# Fitting an antibody to a proline-rich surface on an archaeal DUF2249 protein

Prolines and methionines offer an antibody surface to pack against, but their side chains give it little to hydrogen-bond with. At this site on an archaeal DUF2249 domain-containing protein, they lie among charged and polar residues. The chemical problem is to cover the nonpolar parts while leaving the polar groups with partners or access to water.

Target sequence: MERLDVRGLPHPERPPLVMKKLQEHGELELIVEVEPKPLMAMLKEKGYVCESKFDGEKWIVRIRRA

Starting antibody Fv: VH: QVQLQQSGPELVRPGVSVKISCKGSGYNAKYSDSHWVKQSHAESLEWIGVIIPYNGKANYNQKFKDKATMTVDISSSTAYLELARLTSEDSAIYYCARYDPDDPSSDYWGQGTLVTVSS VL: DIVMTQTPKFLLVSAGDKVTITCKASQSIIIALTWYQQKPGQSPKLLIYYTDYRATGVPDRFTGSGYGTDFTFTISTVQAEDLAVYFCQQQNRSPYTFGGGTKVEIK

Structure prediction before any mutation:
Amino acid sequence: MERLDVRGLPHPERPPLVMKKLQEHGELELIVEVEPKPLMAMLKEKGYVCESKFDGEKWIVRIRRA
Amino acid sequence: QVQLQQSGPELVRPGVSVKISCKGSGYNAKYSDSHWVKQSHAESLEWIGVIIPYNGKANYNQKFKDKATMTVDISSSTAYLELARLTSEDSAIYYCARYDPDDPSSDYWGQGTLVTVSS
Amino acid sequence: DIVMTQTPKFLLVSAGDKVTITCKASQSIIIALTWYQQKPGQSPKLLIYYTDYRATGVPDRFTGSGYGTDFTFTISTVQAEDLAVYFCQQQNRSPYTFGGGTKVEIK
């Protein structure tokens, strides 16, 4: 699964980059500082399934086409 | 409720520096990117840069790299914009804006700080 | 830098008219387009983020669309309170450049 770590990236740049990676790979493991509920909501509207988990340090979001 | 309060107007002579503050409340400063925008007139907005409190990195519009210095004090929820070696071309209203990663459907802008550089 | 070309620069319309504003990016910004409203004497206010999502409290008459380089902002039935300058901004790649603005006046 393609992995993308966006911690420290300016927030406005994150959704376009995530969508580009999903178009290229169909699925994505996303690493972020804070659970990205608004981005997950946007992705669900576009037909993706998102699963998030905090590992004690960071949020990991696994994204795939439904 | 998120609120951003900027420091008051500045009237300065050419060649000096000014430092504008932007104090926020009602949000998590550690994760909120702070942006600065220059408005020279009603139809001219220019993005100066963003400072990211998570790693302390600033990303500048190259046009402003030798003019502007952005800093943030997370403990006081205050972002700063310092403008160096002012000329009349720096006369403008300067805005801070903050992006809340938990609520991108709302933005937060300061009231603006007028900087006037007079000879 | 990504150049944002915003048209028209000025609109004089009647209440109830449809307003259409266009922004063209010099290279693809995917969906990273934001629309702001700035009323006289006020700070900019977010209307639309990521091309077509309305900000909190923004009425349904404000809509956005587009992808890549061509973006459209629409006020379906303009009202007197919509008198403002409207700006687009791309946030895909630093520097996050603005369009030149559109002044909307209501006669």

All structures and binding outcomes here come from computation rather than measurement. Numbering runs sequentially along each chain. Antibody residues are marked heavy or light, and unmarked residues belong to the target.

At the start, the heavy chain mainly faces the stretch from R7 to H11 and the loop carrying E33 and V34. The light chain lies along helical residues from P12 to Q23 and reaches M42 and E45. Each variant is built on the running best and compared with it.

## Heavy Y54S and light N92F

With heavy Y54S and light N92F together, predicted binding is reduced. Heavy Y54 in CDR-H2 normally lies against R7, G8 and E33, while light N92 in CDR-L3 only grazes E13 and P16. The variant cannot be placed reliably on the target, so its contacts are unknown. Losing the tyrosine ring could be responsible, as could adding bulk at light 92.

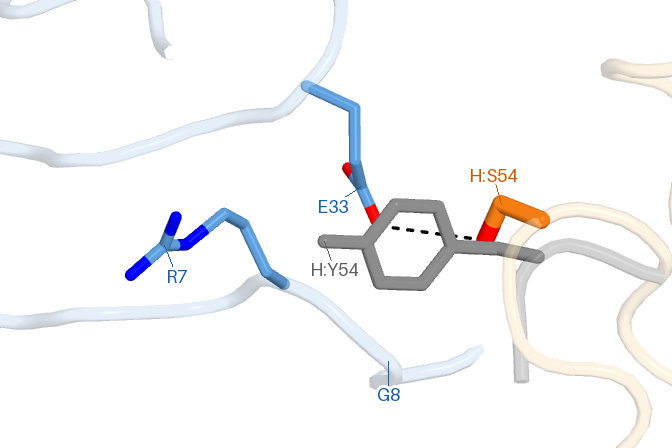
Heavy Y54S beside R7, G8 and E33, with the old side chain in gray, the new one in orange and target residues in blue. Dashes in these pictures mark polar contacts in a single prediction; a bond that most other predictions lack is treated as absent in the text.

## Heavy D33S and heavy Y99E

Pairing heavy D33S with heavy Y99E reduces predicted binding. Both original residues meet H11: heavy D33 in CDR-H1 hydrogen-bonds to its backbone and side chain, and heavy Y99 in CDR-H3 packs against it. Again no trustworthy complex emerges. Stripping away polar and aromatic support together plausibly leaves the histidine poorly held.

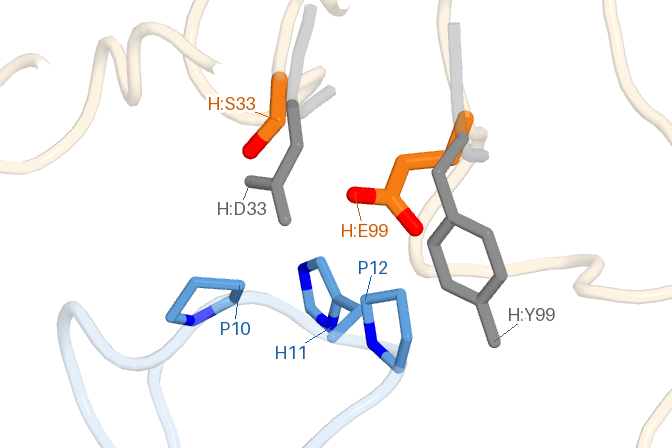
Heavy D33S and heavy Y99E near P10, H11 and P12.

## Light I31F

Light I31F improves predicted binding. The isoleucine in CDR-L1 reaches only M19, whereas phenylalanine spans P15, P16, M19 and M42. A flat, nonpolar ring suits both proline rings and flexible methionines, and this wider coverage apparently outweighs light I30 losing touch with K20. The variant becomes the running best.

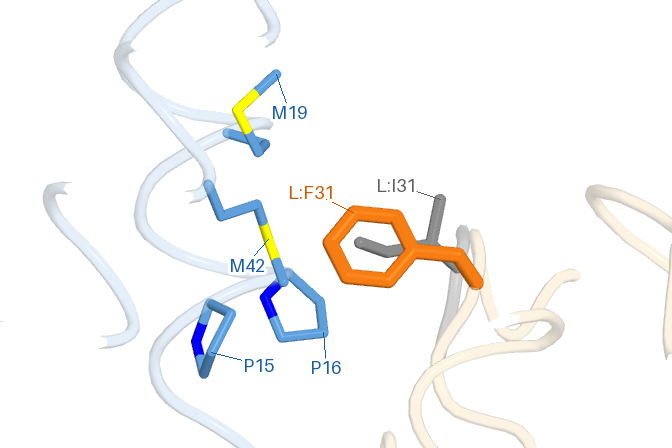
Light I31F with P15, P16, M19 and M42.

## Heavy S34T

After heavy S34T, predicted binding is essentially unchanged. Neither serine nor threonine at this CDR-H1 position makes lasting contact with the target, so the extra methyl group seems to have nothing there to act on. The serine stays.

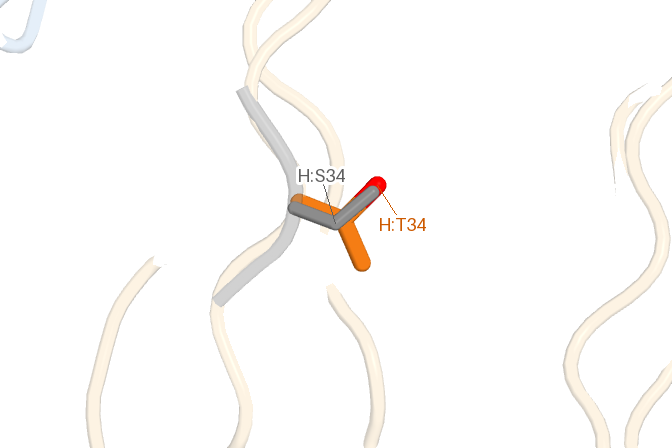
Heavy S34T, with no target residue close enough to draw.

## Heavy I52V and light Y96F

For heavy I52V with light Y96F, predicted binding is improved. In CDR-H2, the valine covers G8 and P10 just as isoleucine does in the running best. In CDR-L3, light F96 gives up the tyrosine's hydrogen bond to E13 but still packs there and adds P10. Meanwhile light S94 forms hydrogen bonds to E13 through its backbone and side chain, perhaps making up for the lost hydroxyl. Neither mutation can be credited alone, and both are carried forward.

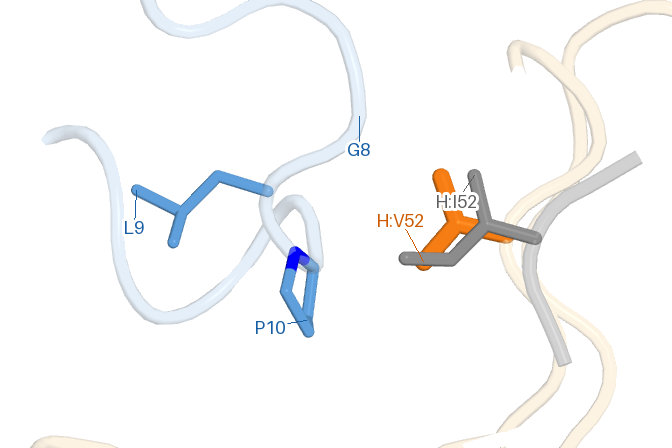
Heavy I52V beside G8, L9 and P10.

## Heavy D33E and light I30V

Combining heavy D33E and light I30V sharply reduces predicted binding. The glutamate keeps the hydrogen bonds to H11 and also touches P10, but the shorter light V30 in CDR-L1 no longer holds P16. Heavy V52 loses P10, and light Y50 loses its hydrogen bond to the P12 backbone. The longer acid may be preserving its own bonds by displacing its neighbours, though the valine could also be at fault.

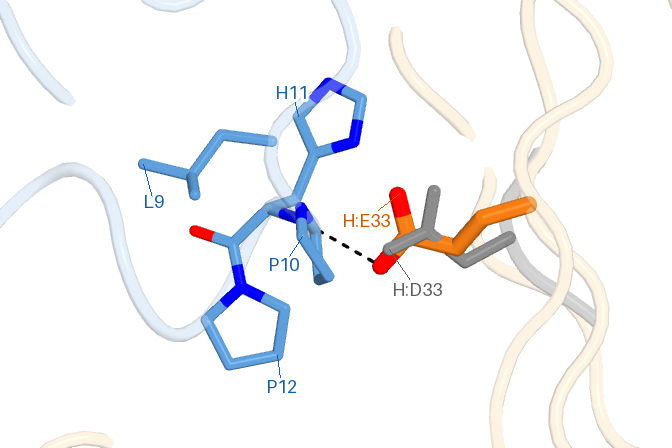
Heavy D33E with L9, P10, H11 and P12.

## Light F31E

Predicted binding is reduced by light F31E. The glutamate forms a salt bridge with K46 and abandons P15, P16, M19 and M42. The light Y50 bond to P12 also goes, although heavy H35 and light F96 now touch P12 and light Y53 packs against E45. An ion pair at the surface is probably poor compensation for uncovering the nonpolar patch.

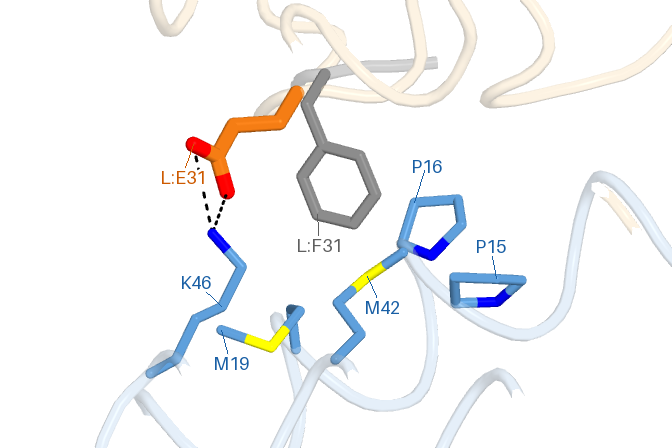
Light F31E with P15, P16, M19, M42 and K46.

## Light Q91Y and light S94H

Light Q91Y and light S94H, both in CDR-L3, leave predicted binding greatly reduced. The tyrosine adds P16 to the glutamine's contact with P12. The histidine packs against E13 and hydrogen-bonds to it, but the bond from the light 94 backbone disappears. Light F96 also loses P10, and light Y50 its bond to P12, suggesting that the added bulk unseats the surrounding interface.

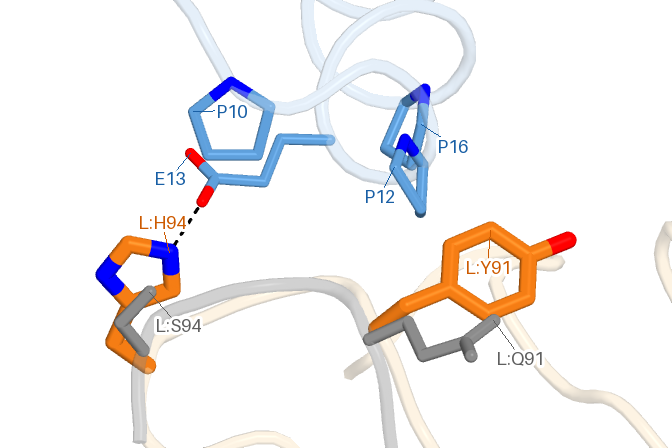
Light Q91Y and light S94H near P10, P12, E13 and P16.

## Heavy D33E and heavy Y54S

When heavy D33E accompanies heavy Y54S, predicted binding is strongly reduced. This lengthens the acid that holds H11 and removes the ring covering R7, G8 and E33. The modelled complex is too uncertain to read contacts from. Each mutation has already appeared in an unfavorable pair, but neither has been isolated.

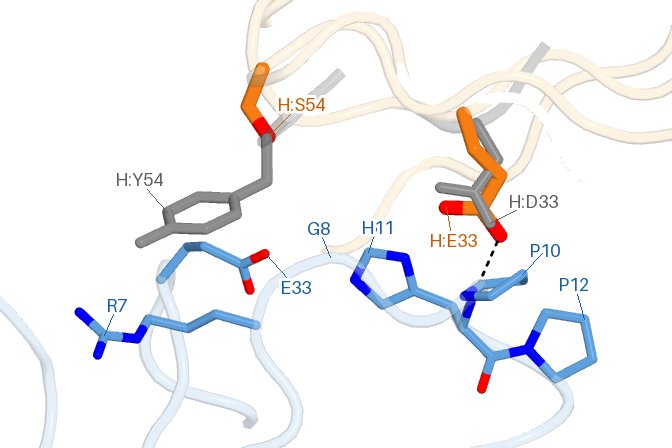
Heavy D33E and heavy Y54S with R7, G8, P10, H11, P12 and E33.

## Light I30F

On its own, light I30F reduces predicted binding. Isoleucine packs against P16, but the larger phenylalanine only brushes it. Light F96 gains contact with P12, while light Y50 loses its bond to that residue's backbone. A rigid ring seems to fit this position less well than an aliphatic side chain.

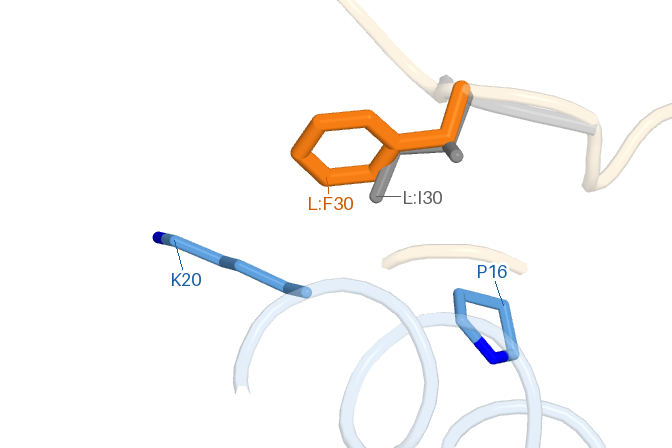
Light I30F beside P16 and K20.

## Light I30L and light N92V

With light I30L and light N92V, predicted binding is improved. Leucine maintains the contact with P16, and valine packs on that same proline where asparagine merely skims it and E13. Enclosing P16 with nonpolar groups from CDR-L1 and CDR-L3 is a reasonable explanation, although the two contributions cannot be separated. Both mutations join the running best.

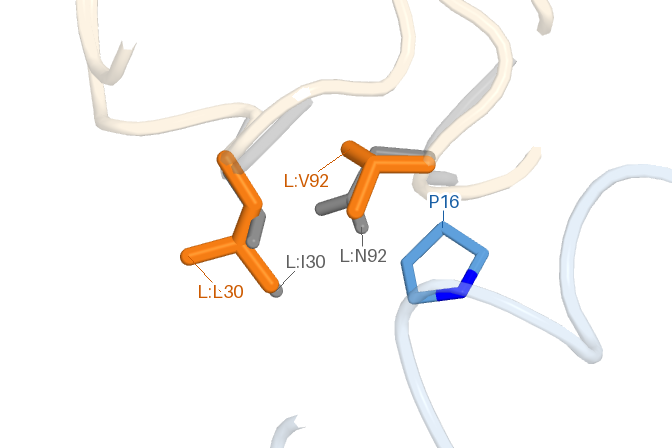
Light I30L and light N92V around P16.

## Heavy N59M and light Y50F

The pairing of heavy N59M and light Y50F gives reduced predicted binding. Methionine in CDR-H2 turns a marginal contact with P10 into real packing. Light F50 in CDR-L2 still covers P15 and M42 but has no hydroxyl to offer the P12 backbone. Proline has no amide hydrogen, so its carbonyl needs a donor, and leaving it without one may cost more than the methionine gains.

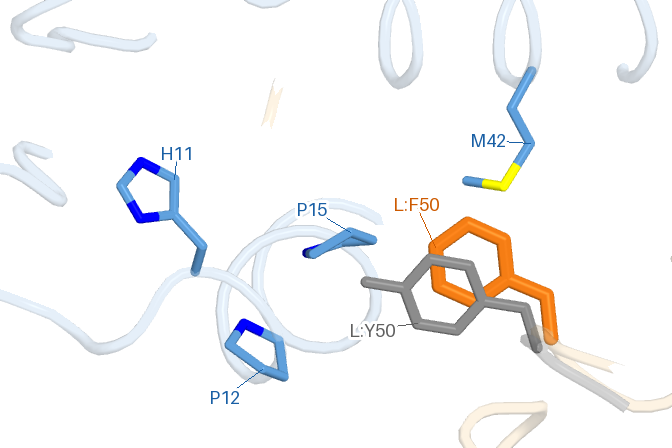
Light Y50F with H11, P12, P15 and M42.

## Light F31Y and light R93K

Predicted binding is greatly reduced with light F31Y and light R93K. The tyrosine leaves P15, P16, M19 and M42 and only just reaches K46, while light 93 in CDR-L3 stays at the fringe of E13 as either residue. Light Y53 gains packing on E45, but heavy Y99 loses its contact with P12 and light Y50 its bond there. The contacts point toward a hydroxyl that the nonpolar patch cannot accommodate, without ruling out the lysine.

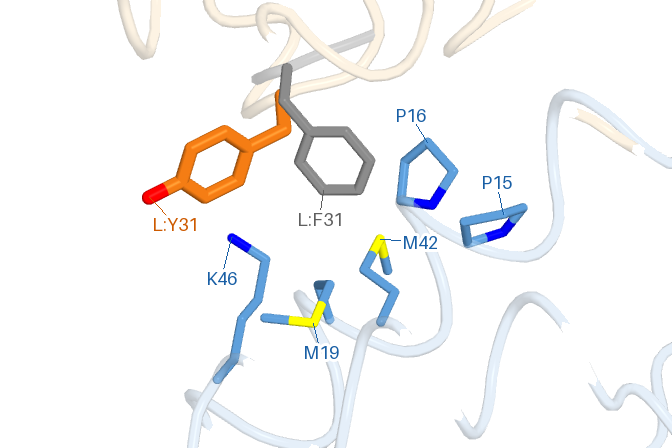
Light F31Y with P15, P16, M19, M42 and K46.

## Heavy N55V and light S94T

Heavy N55V plus light S94T leaves predicted binding about unchanged. The CDR-H2 valine packs on G8, which asparagine hardly reaches, but heavy Y54 loses that contact and light V92 loses P16. Light T94 keeps the backbone hydrogen bond to E13 without the serine's side-chain bond. Gains and losses may simply cancel, and this variant is not carried forward.

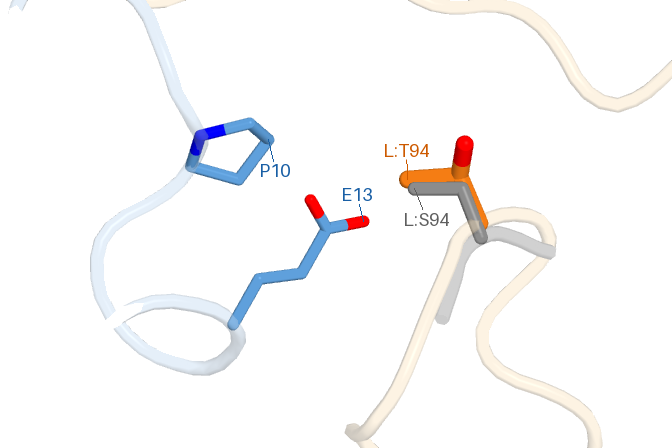
Light S94T beside P10 and E13.

## Heavy H35S and light S94T

When light S94T comes with heavy H35S, predicted binding is improved. The threonine again bonds to E13 only through its backbone, and neither histidine nor serine at heavy 35 in CDR-H1 has a steady contact with the target. The contacts do not explain the gain, so an indirect effect on loop packing is only a guess. Both mutations enter the running best.

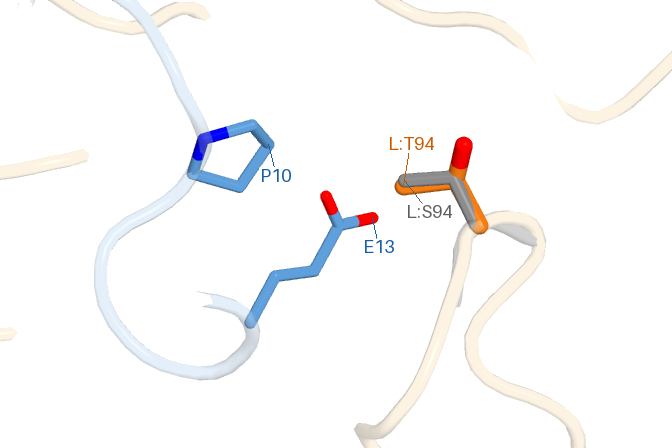
Light S94T with P10 and E13.

## Heavy Y54M

Heavy Y54M results in reduced predicted binding. Methionine still reaches R7 and E33 but misses G8, and neighbouring heavy V52 loses its packing on L9. Glycine leaves the backbone exposed, and a flat ring probably covers it better than a narrow, flexible chain. That reading also fits both variants carrying heavy Y54S.

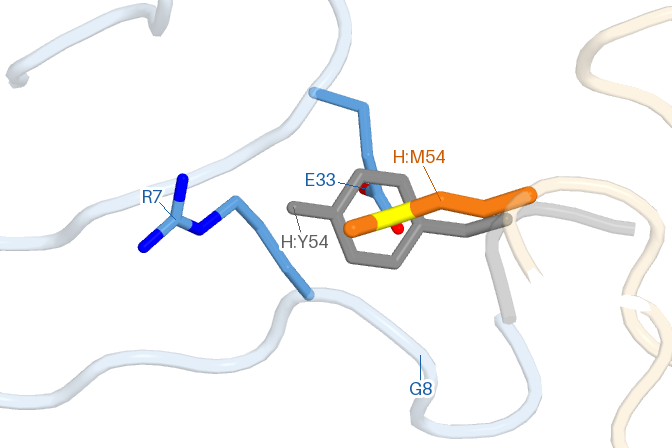
Heavy Y54M beside R7, G8 and E33.

## Heavy Y99D and heavy P101L

For the CDR-H3 pair heavy Y99D and heavy P101L, predicted binding is reduced. Leucine extends the proline's contact with H11 to E33 and V34, but aspartate scarcely reaches P12 where tyrosine covers both H11 and P12. Heavy V52 loses L9, light A32 loses P16, and the light Y50 bond to P12 breaks. As with heavy Y99E, an acid seems a poor substitute for the ring, though removing the proline could also loosen the loop.

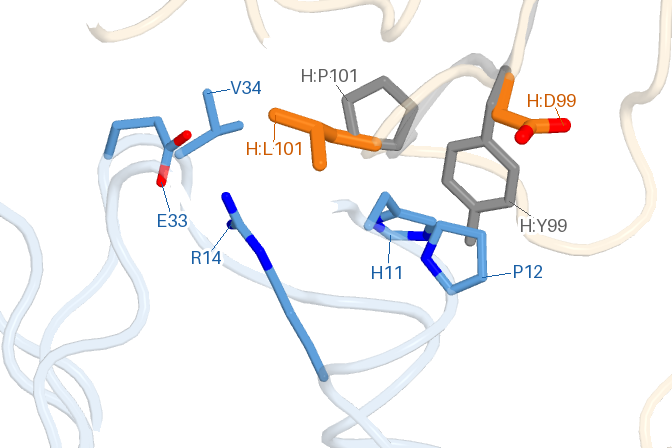
Heavy P101L and heavy Y99D with H11, P12, R14, E33 and V34.

## Light F31L

Light F31L reduces predicted binding. Leucine retains M19 but lets go of P15, P16 and M42, much like the original isoleucine. Hydrophobicity alone appears insufficient here, since the patch seems to need the breadth of a ring as well.

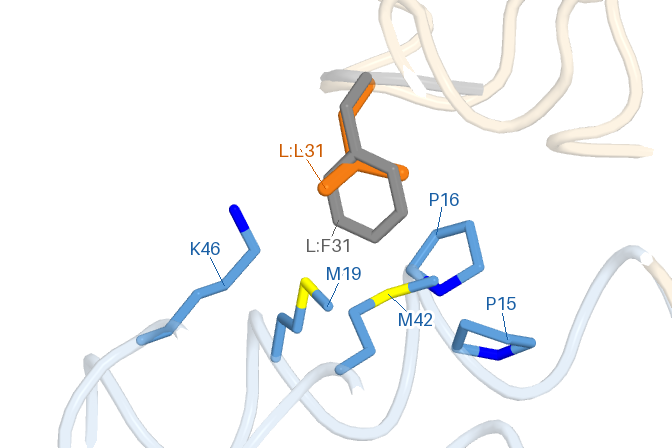
Light F31L with P15, P16, M19, M42 and K46.

## The design and its target

The overall best design carries heavy H35S and I52V together with light I30L, I31F, N92V, S94T and Y96F. Its predicted binding is greatly improved over the start, and its interface is modelled with confidence.

Final antibody Fv: VH: QVQLQQSGPELVRPGVSVKISCKGSGYNAKYSDSSWVKQSHAESLEWIGVIVPYNGKANYNQKFKDKATMTVDISSSTAYLELARLTSEDSAIYYCARYDPDDPSSDYWGQGTLVTVSS VL: DIVMTQTPKFLLVSAGDKVTITCKASQSILFALTWYQQKPGQSPKLLIYYTDYRATGVPDRFTGSGYGTDFTFTISTVQAEDLAVYFCQQQVRTPFTFGGGTKVEIK

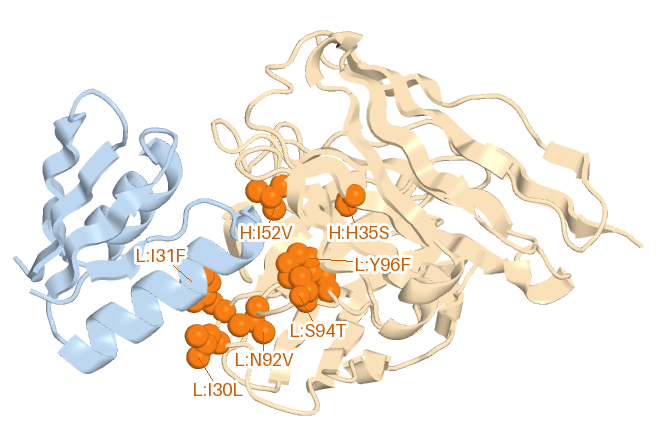
The whole final complex, with the target in pale blue, the antibody in pale orange and side chains that differ from the start as orange spheres.

The predictions favor a broad, nonpolar ring at light 31 across P15, P16, M19 and M42. Phenylalanine does better there than isoleucine, leucine or glutamate, and tyrosine fares badly in its one pairing. They also favor a medium-sized aliphatic residue at light 30 against P16, and aromatic cover from heavy Y54 over R7, G8 and E33, heavy Y99 over H11 and P12, and light F96 over P10, P12 and E13. Heavy V52 supplies compact packing along G8, L9 and P10. Light V92 and heavy S35 belong to favorable pairs, but neither has a clear contact in the final model.

Among polar groups, the predictions favor keeping heavy D33 on H11, the light 94 backbone on E13, and the light Y50 hydroxyl on the P12 backbone. Every variant seen to lose that last bond has reduced predicted binding, although the loss may sometimes be a symptom of a shifted interface. The predictions weigh against acids in place of the packing rings and against a ring at light 30. On the evidence of paired mutations only, they also discourage a longer acid at heavy 33 and added bulk at light 91 and 94.